Student: The target is dihydrofolate reductase from Aerococcaceae: MLTLVYAQDLNGAIGYENHLPWTLPKDVKFFKEVTMGHPILMGRKTFDSLNQRLLPGRQSVVVTRDQEYGKDIEGLTVVHSIDEILELGKDQEIMVIGGAEVFKMVWEHTDQIIRTLIEDKFSADTFMPELDRKEWRLSKVIVGEVDEKNPYKHQFEWWQRREPASE

The starting binder is: DVEEDAKEFRRILEENKNDPEKLNDAIVDFAEGKMNEDLYVELQKILREFIKKLKKEGKYDQADKLGIFFNILMMIFMEDDQ

Predicted starting complex, target first:
Amino acid sequence: MLTLVYAQDLNGAIGYENHLPWTLPKDVKFFKEVTMGHPILMGRKTFDSLNQRLLPGRQSVVVTRDQEYGKDIEGLTVVHSIDEILELGKDQEIMVIGGAEVFKMVWEHTDQIIRTLIEDKFSADTFMPELDRKEWRLSKVIVGEVDEKNPYKHQFEWWQRREPASE
Amino acid sequence: DVEEDAKEFRRILEENKNDPEKLNDAIVDFAEGKMNEDLYVELQKILREFIKKLKKEGKYDQADKLGIFFNILMMIFMEDDQ
């Protein structure tokens, strides 16, 4: 099962110059909560930015076309294709955390989206597509609490990919 | 203490600005076991100032990697306040 995890604003913004456009600690806590105990799928650029440090409590999975990448890194899982990702996801839920290129790669194979909708508009250069209601069904919403440290109205959303009609 | 931690974070950024891998390791050691909402808000302000400074110095690749690194690190180390 493939699940994308990301936060966006009203325009679909997810990033500005490779950082978040907002400061929203409760979204960071939510992200940790939903990913803990799951394999985390990321791109090579993201893993390299961590100095190739493995994430505690979560299996680190990197997708890259480089067949030699990560062979000297104990505990790292490296996959090279969508078929390998789907095979890994047969018996477990894989949390796809990005970046944008990885989201695009797995989009047509994604079963669930867990998204934070921040009800504001930010300057951004990286965006997620709108969710087509013909393809996606909203299954759960949790309204986020607004306070002095979390000043943006927000909610946590679970979206399920609709089954195609059987004919 | 958020003020003392912010002061230490600024020091870590400046002392390690020319060694991105050492900087990231120092940030991990600093953040482990102490991240909460108050500290996160303050560190984000400091980090954005530092990233802006890196870009003014033409260090765009370092600035981008640091931003990605910090966001993922906070997802690991953020503790519940309650």

Every structure and binding effect here comes from computation, with nothing measured.

The first design makes R48Y, D64E and I76V. Binder R48 hydrogen-bonds to the target's T23 and the backbone of L20 and W22, D64 to target N18, and I76 rests on target L55 and P56. Do these edits strengthen the predicted hold?

Tutor: Yes, so this becomes the incumbent. Y48 lies against target H19, E64 forms a salt bridge with target K45, and V76 keeps P56. Glutamate's extra reach may help, though the edits share the credit.

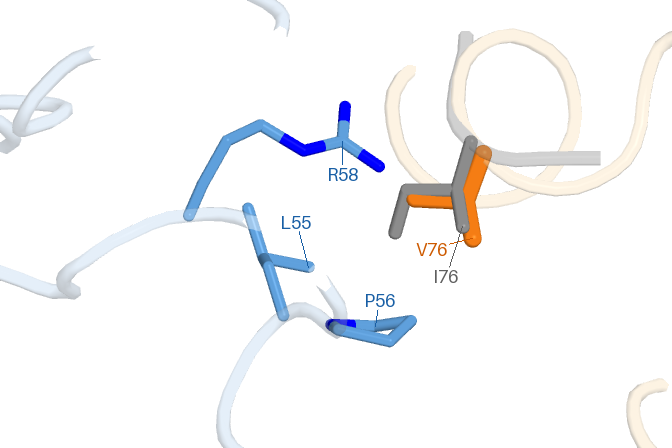
I76V beside target L55, P56 and R58, with the old side chain gray, the new one orange and target residues blue. Throughout, dashed lines are the polar contacts of just the one model drawn; the description keeps to bonds found in a majority of the models.

Student: Next come E37A, Y40F and M78L. E37 pairs with target K26 and K29, Y40 touches target P25 and V28, and M78 touches V28 and K29. Would they help or hurt?

Tutor: Hurt badly, by prediction. F40 and L78 keep those contacts, but A37 reaches only P25. The lost charge pairing is the likeliest cause.

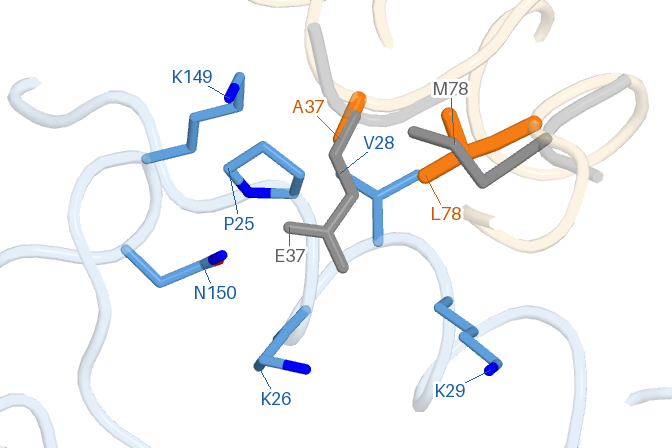
M78L and E37A with target P25, K26, V28 and K29.

Student: Y48 sits on target H19, K55 hydrogen-bonds to target N18, and M75 lies against target F31 and K32. Tighter or looser after Y48W, K55L and M75Q?

Tutor: Much looser in the model. W48 spreads onto target Y16 and E17, L55 trades its hydrogen bond for contact with E17, and Q75 bonds to target R58. A polar amide may suit F31 poorly, but the contacts don't settle it.

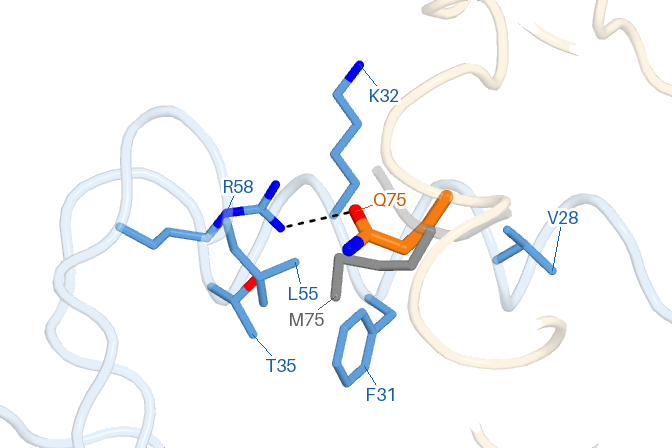
M75Q with target F31, K32 and R58.

Student: Do Y40N, E64R and D81G strengthen the hold? Y40 covers target P25 and V28, E64 pairs with target K45, and D81 grazes target K29.

Tutor: No, predicted binding gets far weaker. N40 loses V28, R64 lies against target N18, and G81 remains marginal. Putting a positive charge where K45 had an acidic partner probably costs, as may losing the ring.

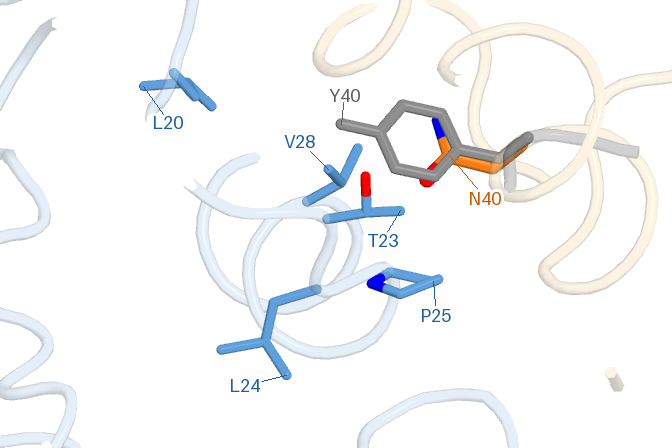
Y40N with target T23, P25 and V28.

Student: Would E37F, K65Q and I68V help or hurt? E37 pairs with the target's lysines, K65 touches target S49, and I68 lies across target K45, T46 and S49.

Tutor: They are predicted to hurt. F37 touches K26 and K29 but cannot balance their charge, Q65 makes little contact, and V68 keeps only T46. Lost salt bridges and thinner packing could both contribute.

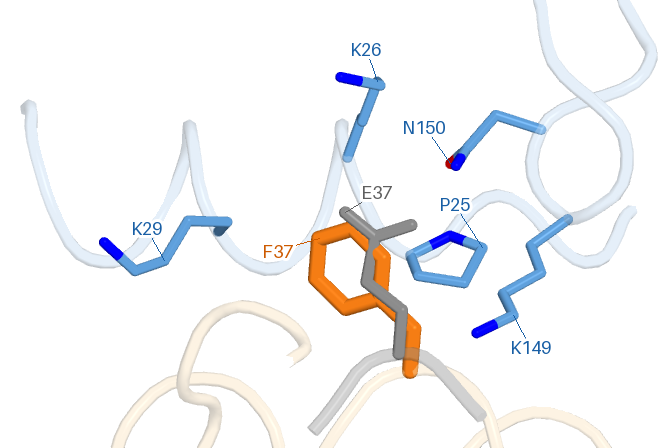
E37F with target P25, K26 and K29.

Student: Tighter or looser after E21S, E64L and V76I? E21 touches target N51, E64 pairs with target K45, and V76 sits on target P56.

Tutor: Far looser, the prediction says. S21 bonds to N51 through the backbone, L64 touches target N18, and I76 shifts to target L55. Isoleucine merely restores the starting residue, so I suspect the missing K45 salt bridge.

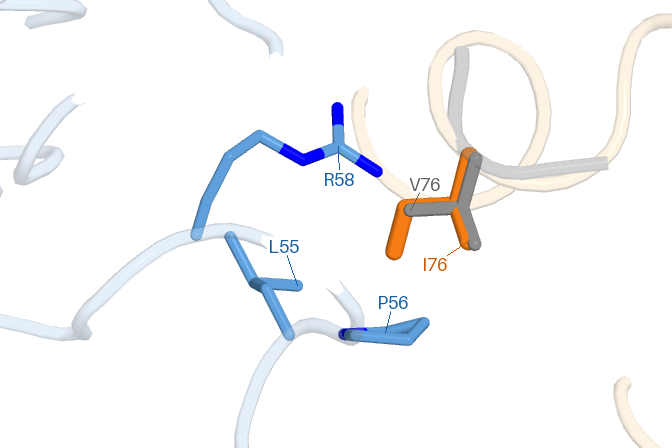
V76I with target L55, P56 and R58.

Student: Do E37V, K55R and M75E strengthen the hold? The old residues respectively pair with target K26 and K29, bond to N18, and rest on F31 and K32.

Tutor: No, computed binding weakens. R55 keeps N18 and adds target E17, and E75 forms a salt bridge with target R58. V37 only touches target P25 and K149, so its lost charge may outweigh those additions.

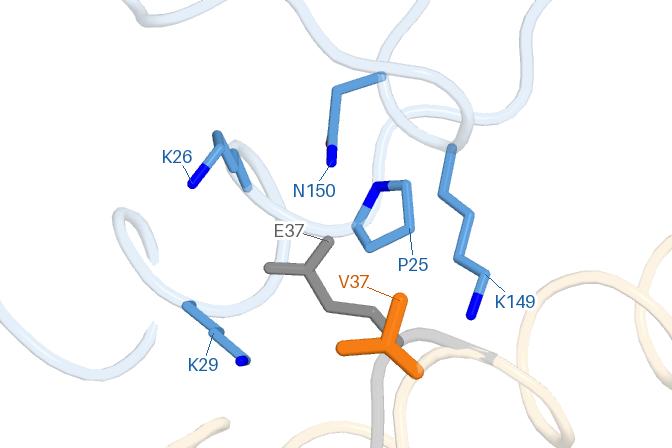
E37V with target P25, K26, K29 and K149.

Student: D38 pairs with target K149, E64 with target K45, and F69 lies on target S49 and L50. Would D38Q, E64W and F69L help or hurt?

Tutor: Hurt greatly, in the model. Q38 hardly reaches K149, and L69 keeps only L50. W64 touches K45 and bonds to target N18, but that apparently cannot make up for stripping acids from beside the lysines.

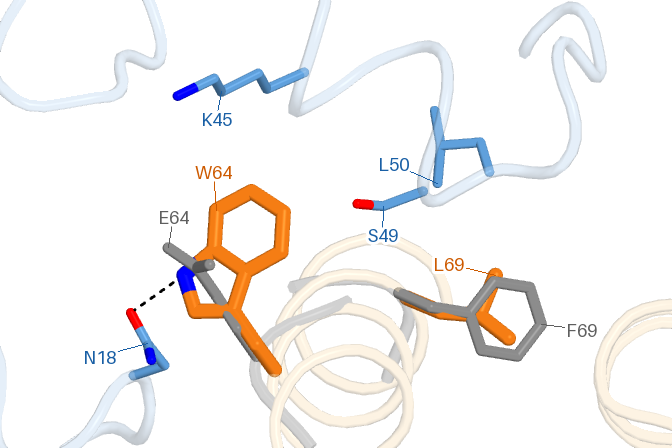
E64W and F69L with target N18, K45, S49 and L50.

Student: Tighter or looser after E21K, I51L and K55R? E21 touches target N51, I51 skims target E17 and N18, and K55 bonds to N18.

Tutor: Predicted tighter, giving a new incumbent. K21 stays on N51 and adds a backbone hydrogen bond, L51 reaches target H19, and R55 touches E17 while keeping N18. A closer fit to that loop may help. K55R also appeared in a weaker design, so it guarantees nothing.

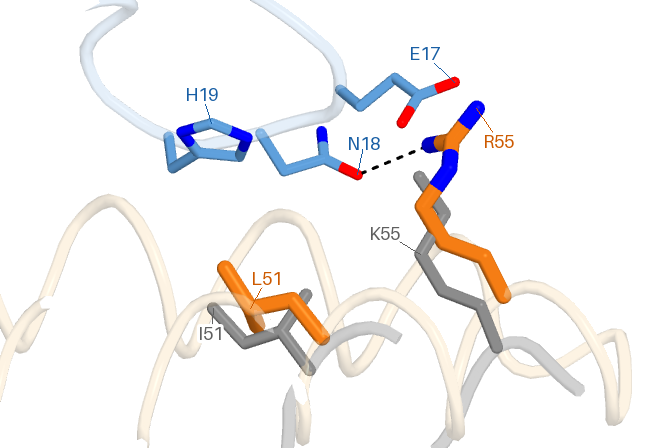
K55R and I51L with target E17, N18 and H19.

Student: Do N24I, F69M and L73I strengthen the hold? N24 bonds to the backbone of target S49, F69 rests on S49 and L50, and L73 has no lasting contact.

Tutor: Yes, predicted binding strengthens, and all three are carried forward. I24 settles against target L50 and R53, I73 also meets L50, and M69 recedes. Surrounding that leucine with nonpolar side chains plausibly repays the lost hydrogen bond.

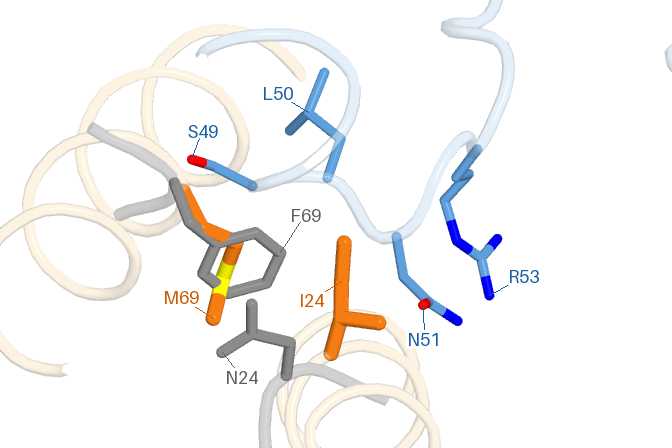
N24I and F69M with target S49, L50, N51 and R53.

Student: Would V28A, L51Y and M69R help or hurt? Binder V28 touches target R53, L51 lies on target N18 and H19, and M69 brushes target S49 and L50.

Tutor: They are expected to hurt badly, and the binder shifts position. A28 still touches R53, Y51 bonds to target E17, and R69 to the S49 backbone. Binder Q44 loses its bond to target W22, so the larger side chains may disturb the overall fit.

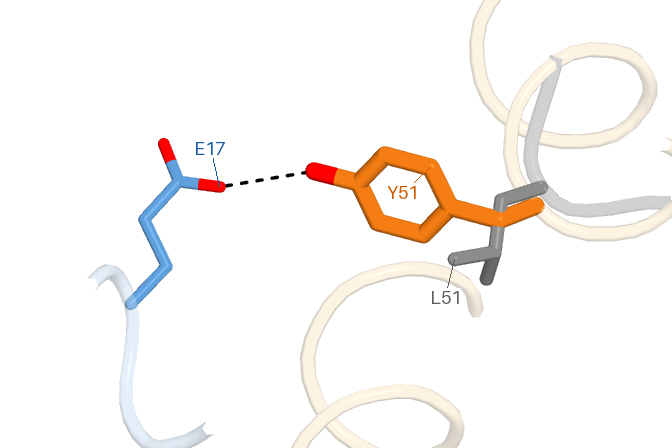
L51Y near target E17, with the old binder laid onto the new pose.

Student: Tighter or looser after Y40H, E64L and E79Q? Y40 spans target T23, P25 and V28, E64 pairs with target K45, and E79 scarcely meets target K29.

Tutor: Much looser, as modelled. H40 loses T23, L64 again touches target N18 instead of K45, and Q79 stays peripheral. The lost salt bridge is a recurring suspect, though the smaller ring may matter too.

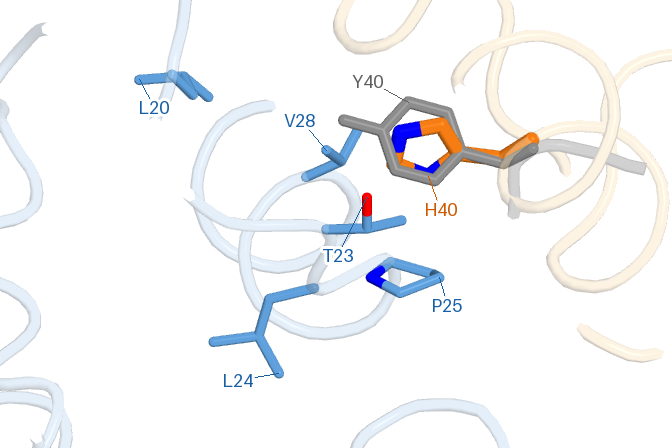
Y40H with target T23, P25 and V28.

Student: Do I72M, I73S and M74A strengthen the hold? I72 touches target L50 and L55, I73 touches L50, and M74 grazes target V28.

Tutor: No, predicted binding gets weaker. M72 reaches target T46 and I97 but leaves L55, S73 loses steady contact, and A74 stays marginal. Less nonpolar cover for the target's leucines is a reasonable explanation.

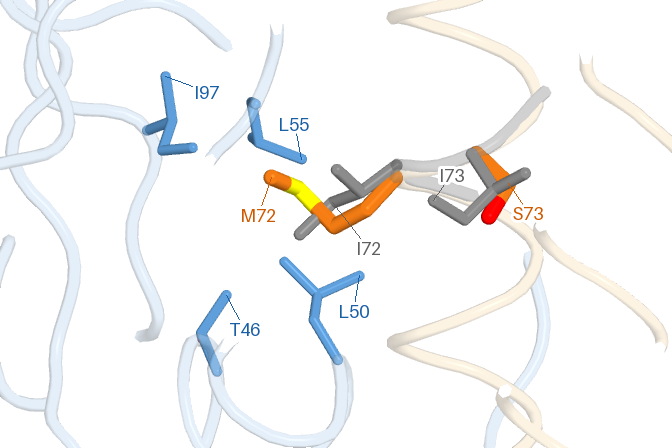
I72M and I73S with target T46, L50, L55 and I97.

Student: Would E37Q, I73W and V76Y help or hurt? E37 pairs with target K26 and K29 and bonds to N150, I73 meets target L50, and V76 meets target L55 and P56.

Tutor: Hurt, by prediction. The rings extend to target R53, L55 and R58, but binder I24 loses L50 and R53, suggesting crowding. Q37 keeps the N150 bond without the salt bridges, which again points to charge.

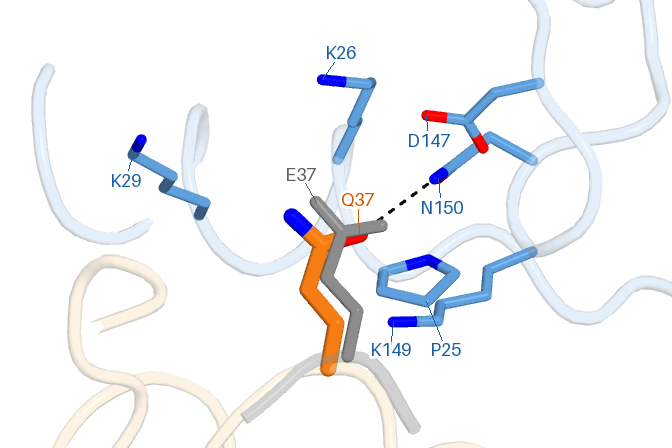
E37Q with target K26, K29 and N150.

Student: Tighter or looser after K34R, M75G and E79Q? K34 has no steady partner, M75 lies against target F31, K32 and R58, and E79 skims target K29.

Tutor: Looser in the model. R34 and Q79 contribute little contact, and G75 hardly reaches the methionine's partners. Lost packing is the likely cost, and glycine may also loosen the helix.

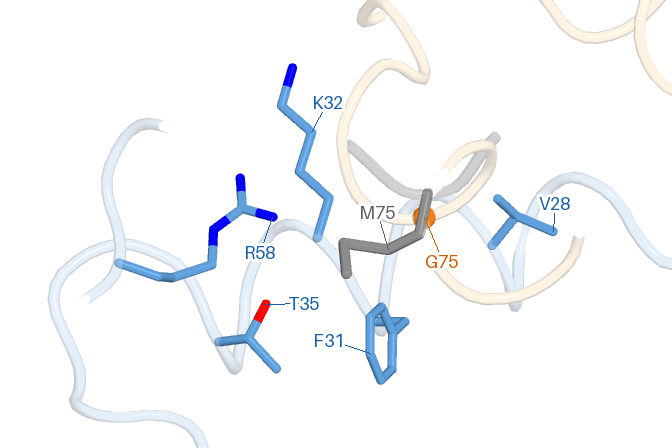
M75G with target F31, K32 and R58.

Student: Do I24V, Y48R and M75P strengthen the hold? I24 touches target L50 and R53, Y48 touches target H19, and M75 covers target F31, K32 and R58.

Tutor: No, predicted binding stays roughly where it was, and the incumbent stands. V24 keeps L50, and R48 bonds to target H19, T23 and the L20 and W22 backbone, while binder Q44 loses its bonds there. Proline usually strains helices, yet P75 keeps nonpolar contact with F31. Gains and losses may cancel.

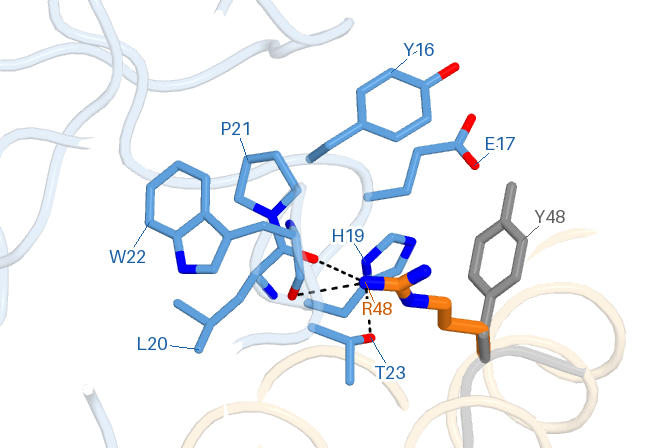
Y48R with target H19, L20, W22 and T23.

Student: Which design is best overall?

Tutor: The one carrying E21K, N24I, R48Y, I51L, K55R, D64E, F69M, L73I and I76V. It is predicted to bind far better than the start, with a confidently modelled interface.

Its sequence is: DVEEDAKEFRRILEENKNDPKKLIDAIVDFAEGKMNEDLYVELQKILYEFLKKLRKEGKYDQAEKLGIMFNIIMMVFMEDDQ

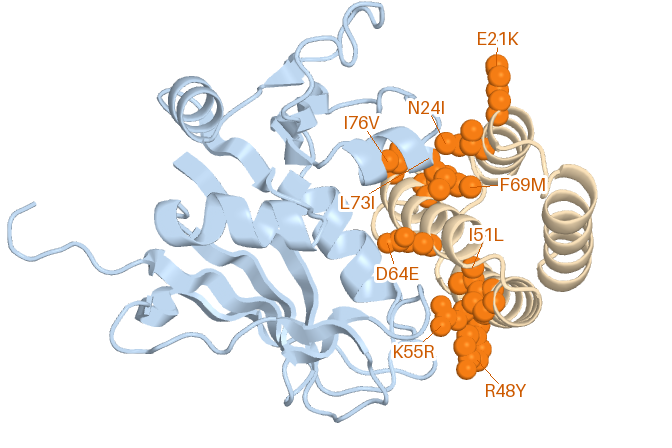
The final complex, with the target pale blue, the binder pale orange and side chains that differ from the start as orange spheres.

Student: What does this target want from a binder?

Tutor: The predictions favor acids facing its lysines: binder E37 for K26 and K29, E64 for K45, and probably D38 for K149. Every design that replaced E37 or E64 fared worse, although no edit was tried alone.

They also favor moderately sized nonpolar side chains at binder 24, 72, 73 and 76, around target L50, L55 and P56, with I68 on target T46 and a nonpolar residue at 75 against target F31. Binder Y40 suits target P25 and V28, while L51 and R55 fit the target's loop from E17 to H19. Either tyrosine or arginine appears workable at binder 48.

They argue against neutralizing or reversing those acids, putting glycine or polar residues at the nonpolar positions, and adding bulky rings for extra contact at the expense of salt bridges or neighboring packing.